User: What chemical problem does this site on the nucleoside-triphosphatase THEP1, from Alphaproteobacteria, pose for a minibinder?

Model: The surface is largely helical and mixes nonpolar side chains with charged ones. A binder has to displace water without leaving polar groups buried and unpaired. Every structure and outcome here is a model's prediction, untested by experiment.

User: The target is: MDIRYVCSEDERRTDAVLAAVAERAAQQGIALAGTVQPVDPDVPPEKCHIVLALLPDGERRDISYPLQPGHEGCRLNPGALEEAVVVVQRRLPGAQALVVNKFGKQEAAGRGLVHAIGEACARGIPVLIGVSPALLDAFLDFADGRAERLPAEEAPIFDWLRTGCAASAA

The starting binder, with 78 residues, is: QRNERFPKIIVIFVIISKVRQAEILLKNEGDIKEIEKLLKEIERLIKQVKNEKRRKRFEKRLKELKERLAKLKKKRRR

The first step makes two binder substitutions, Arg2Tyr and Ile10Tyr. What happens?

Model: The start has no reliable placement on the target, so neither old residue has known contacts. The pair scores above it and becomes the reference, the best design so far. Tyr10, in a loop, nestles among the target's Met1, Ile3, Cys121, Ala143 and Arg146 and hydrogen-bonds to the Ile3 backbone, while Tyr2 finds no lasting partner. A ring offering both nonpolar surface and a hydroxyl plausibly anchors the binder, though neither substitution is tested alone.

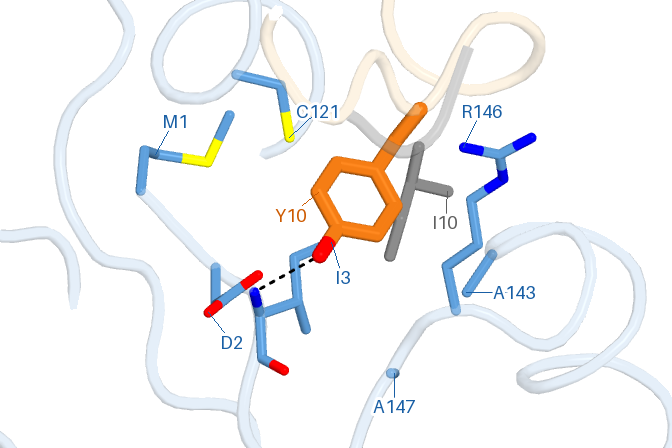
Ile10Tyr near the target's Met1, Ile3, Cys121, Ala143 and Arg146, with the old side chain gray, the new one orange and target residues blue. In every panel, a dashed line is a polar contact in that particular model; the text goes by what most predictions agree on, which may be fewer bonds.

User: What about Arg20His, in the binder's second helix?

Model: Arg20 forms a salt bridge with the target's Glu82, hydrogen-bonds to Gln89 and leans on His115. The variant scores about level, so the reference stays. His20 keeps only the His115 contact, suggesting that the other links are dispensable.

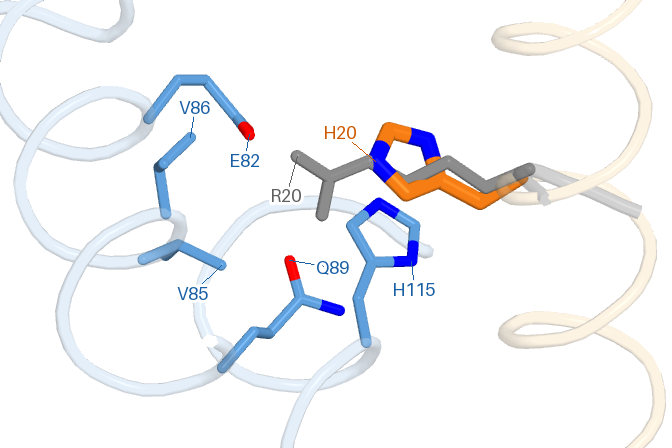
Arg20His beside the target's Glu82, Gln89 and His115.

User: And Ile16Met with Ile32Leu?

Model: Ile16, in the second helix, rests against the target's Phe142, while Ile32, in the third, has no regular target contact. This step scores far below the reference, and the binder can no longer be placed with confidence. Flexible methionine may brace Phe142 poorly, or Leu32 may disturb the binder's fold.

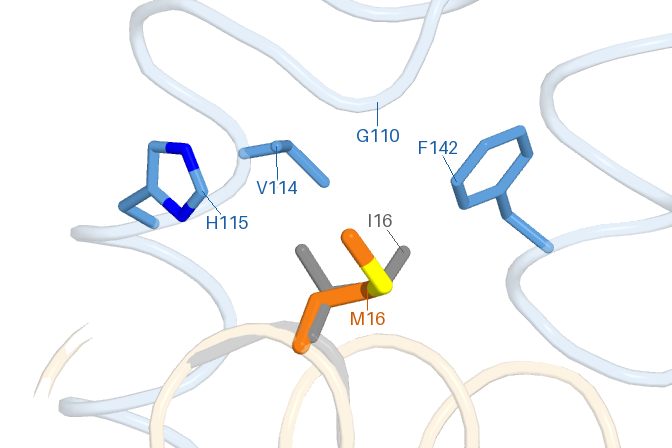
Ile16Met, with the variant laid onto the earlier pose, near the target's Val114 and Phe142.

User: How does Arg20Met fare?

Model: It replaces the same arginine that reaches the target's Glu82, Gln89 and His115. The result falls far below the reference, with no dependable pose. Histidine gives up the salt bridge harmlessly, so that loss is an unlikely explanation. The position may instead need a polar side chain.

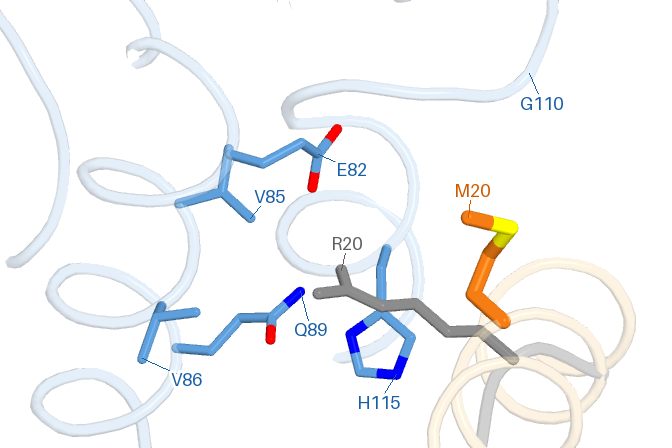
Arg20Met near the target's Glu82, Gln89 and His115.

User: What does Ile9Arg do?

Model: Ile9, in the first helix, has no consistent contact with the target. With arginine, the design scores above the reference and replaces it. Arg9 forms a salt bridge with the target's Asp2 and lies along Arg146. The new charge pair apparently outweighs any repulsion between the arginines.

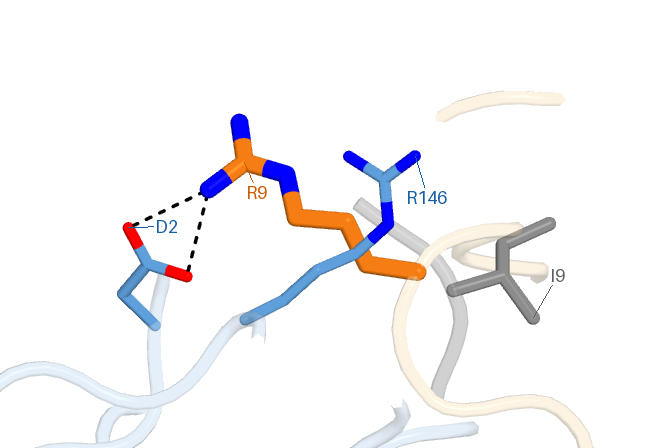
Ile9Arg with the target's Asp2 and Arg146.

User: What if Arg20His is combined with Arg54Phe?

Model: By now Arg20 touches only the target's His115, and Arg54, in the fourth helix, forms a salt bridge with Asp141. The combination scores above the reference, and both substitutions carry forward. His20 stays against His115, while Phe54 covers Asp141 and Phe142. Since Arg20His alone is neutral in the earlier design, the gain probably comes from Phe54, whose ring may shield Phe142 from water.

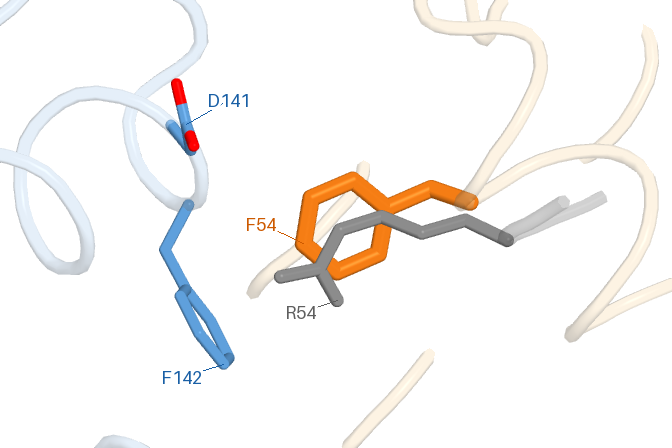
Arg54Phe beside the target's Asp141 and Phe142.

User: Next come Gln1Asn and Ile16Phe.

Model: Gln1, at the binder's tip, has no stable partner on the target, and Ile16 now touches Val114 and Phe142. Scoring above the reference, this design takes its place. Asn1 remains free, while Phe16 keeps both contacts and extends to Gly110. The binder's Arg57 also gains a hydrogen bond to the target's Ala109 backbone. The larger ring may fill space left open by glycine's lack of a side chain, although its effect is not isolated.

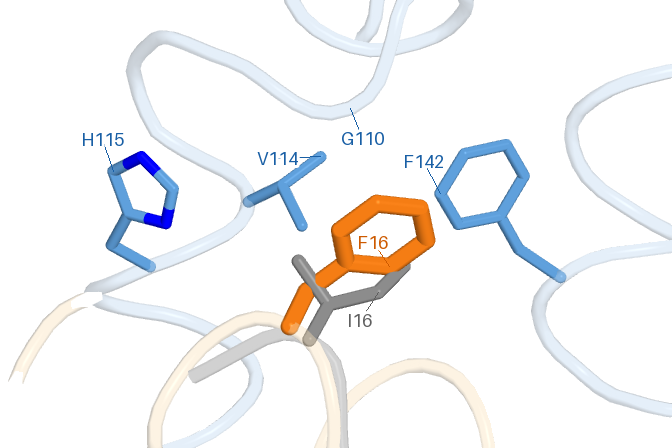
Ile16Phe among the target's Gly110, Val114 and Phe142.

User: How about Leu39Ile and Arg55Lys?

Model: Neither Leu39, in the third helix, nor Arg55, in the fourth, engages the target. The pair scores roughly even with the reference and is not kept. The replacements also stay clear of the target and preserve the old chemistry, which likely explains the tie.

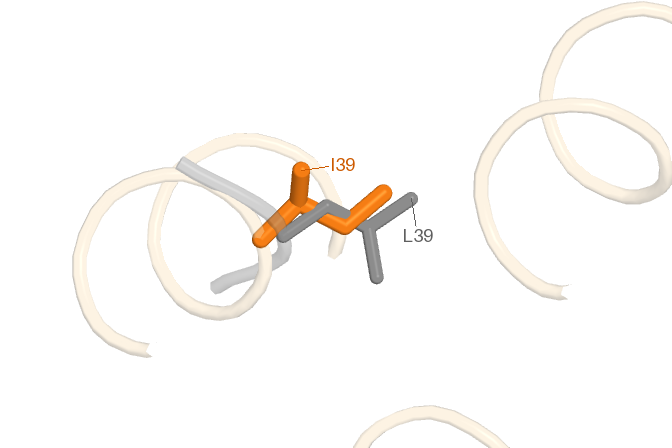
Leu39Ile, with no target residue close enough to draw.

User: And Phe6Ser with Glu67Lys?

Model: Phe6, in the first helix, and Glu67, in the fourth, both lack persistent target contacts. The outcome is essentially unchanged, and the reference stands. Ser6 and Lys67 make none either, so even removing a ring and reversing a charge seem tolerable outside the interface.

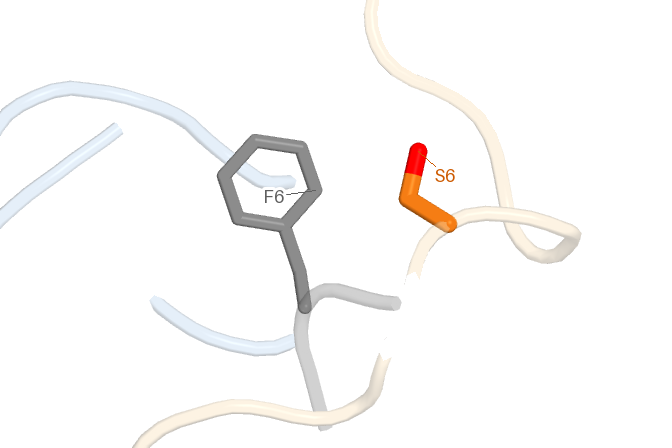
Phe6Ser, with the old binder laid onto the new pose and no target residue near enough to show.

User: What follows from Tyr10Trp with Phe16Met?

Model: Tyr10 sits among the target's Met1, Ile3, Cys121, Ala143 and Arg146, now hydrogen-bonding to the backbones of both Ile3 and Arg146. Phe16 touches Gly110, Val114 and Phe142. This variant scores far below the reference. Trp10 hydrogen-bonds to Asp2 and reaches Ala147, but loses Met1, Arg146 and the backbone bonds. Met16 loses Val114, and the binder's Ser17 slips off His115. Tryptophan's bulk may shift the binder, or methionine may fill its space poorly.

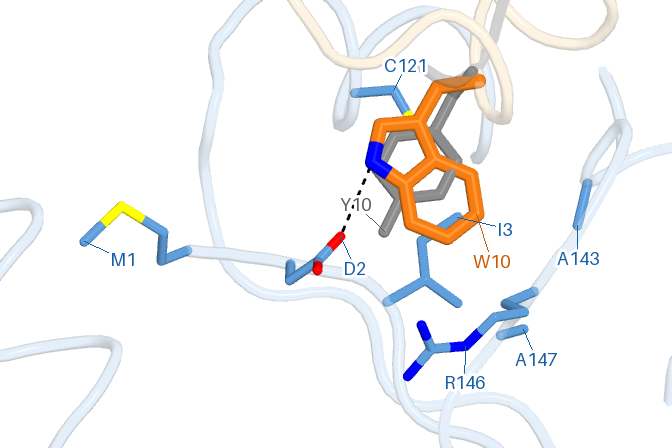
Tyr10Trp near the target's Asp2, Ile3, Cys121, Ala143 and Ala147.

User: What does Ile12Leu change?

Model: Ile12, in the second helix, presses against the target's Phe142. Leucine scores below the reference. It still meets Phe142, but the binder's Phe54 loses touch with Asp141. Moving the side chain's branch point may subtly alter how the binder's helices sit around Phe142.

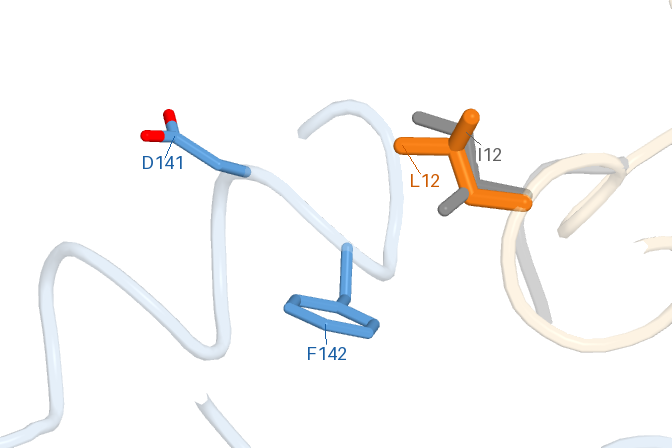
Ile12Leu near the target's Asp141 and Phe142.

User: And Arg9Phe together with Phe54Leu?

Model: Arg9 pairs with the target's Asp2 and lies along Arg146, while Phe54 covers Asp141 and Phe142. Together the substitutions score below the reference. Phe9 retains Arg146 but cannot form the salt bridge, Leu54 reaches only Phe142, and Ser17 again leaves His115. Either the missing charge or the smaller side chain at 54 could be responsible.

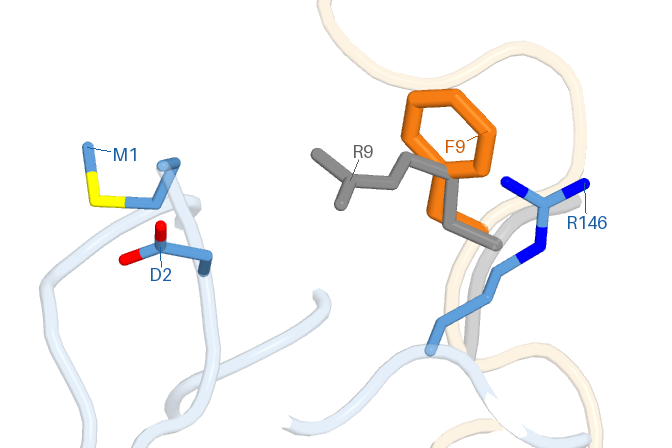
Arg9Phe beside the target's Met1, Asp2 and Arg146.

User: What about Phe6Ser paired with Val11Pro?

Model: Neither Phe6 nor Val11, at the start of the second helix, holds a contact with the target. The step scores on a par with the reference, which is retained. Ser6 now meets the target's Met1, Pro11 makes no contact, and Tyr10 loses its bond to the Arg146 backbone. Proline often fits a helix's first turn, which may explain its tolerance here.

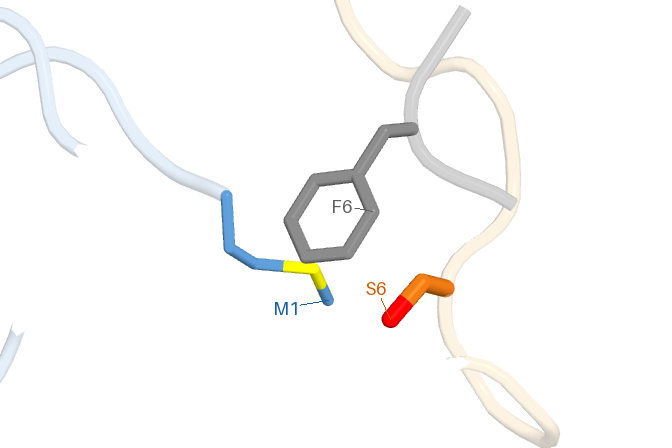
Phe6Ser near the target's Met1, with the old binder laid onto the new pose.

User: How do Tyr10Phe and Ile12Gly fare?

Model: Tyr10 bonds to the target's Ile3 and Arg146 backbones from its niche beside Cys121 and Ala143, and Ile12 touches Phe142. The design lands far below the reference, and its placement becomes uncertain. Phenylalanine lacks the hydroxyl, while glycine removes a nonpolar contact and tends to loosen helices. Either loss might suffice.

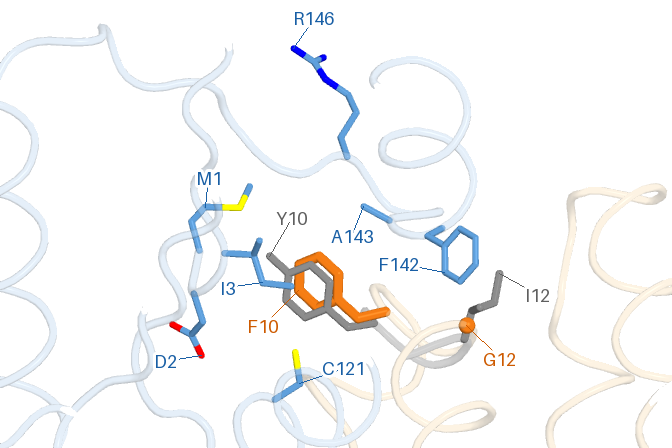
Tyr10Phe and Ile12Gly near the target's Ile3, Cys121, Phe142, Ala143 and Arg146.

User: And Tyr2Ile with Tyr10Asp?

Model: Tyr2, in the first helix, has no steady partner, whereas Tyr10 fills that same niche between the target's Ile3 and Arg146. This pair scores far below the reference and yields no trustworthy pose. A short, charged aspartate probably suits the largely nonpolar niche badly, though Ile2 may contribute.

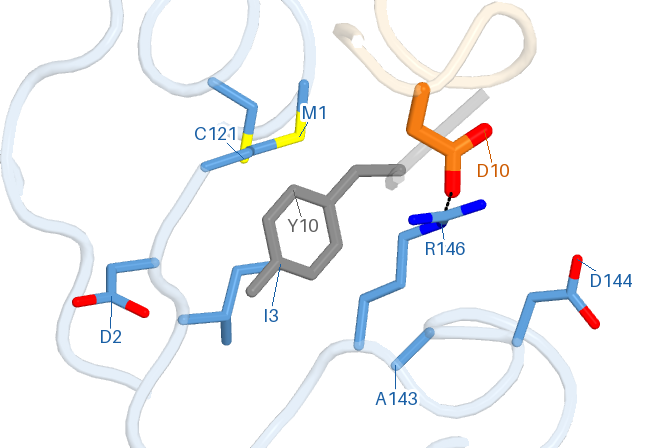
Tyr10Asp near the target's Met1, Ile3, Cys121, Ala143 and Arg146.

User: Which design is best overall?

Model: The reference set by Gln1Asn and Ile16Phe, which also carries Arg2Tyr, Ile9Arg, Ile10Tyr, Arg20His and Arg54Phe. It scores far above the start, with a confidently predicted interface.

Its sequence is: NYNERFPKRYVIFVIFSKVHQAEILLKNEGDIKEIEKLLKEIERLIKQVKNEKFRKRFEKRLKELKERLAKLKKKRRR

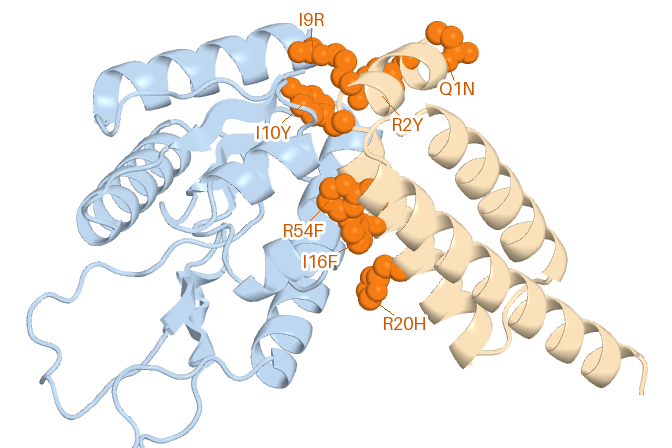
The final complex, with the target pale blue, the binder pale orange and side chains that differ from the start shown as orange spheres.

User: So what does this target want from a binder?

Model: The predictions favor a nonpolar core with well-placed polar links. The binder's Phe13 lies against the target's Ile3, Phe103, Val114, Ile117, Phe139, Phe142 and Ala143. Val14 meets Cys121 and Ala122, and Ser17 hydrogen-bonds to the His115 backbone, though none of these binder positions is varied.

Around them, the favored binder has tyrosine at 10 for ring contact and backbone hydrogen bonding, and isoleucine at 12 and phenylalanines at 16 and 54 surrounding the target's Phe142. It also has arginine at 9 to pair with Asp2, and a polar residue such as histidine at 20, beside His115.

The predictions argue against methionine at 20 and leucine at 12. They also disfavor replacing Tyr10, putting methionine at 16 or glycine at 12, and giving up Arg9 and Phe54, although that evidence comes from paired substitutions.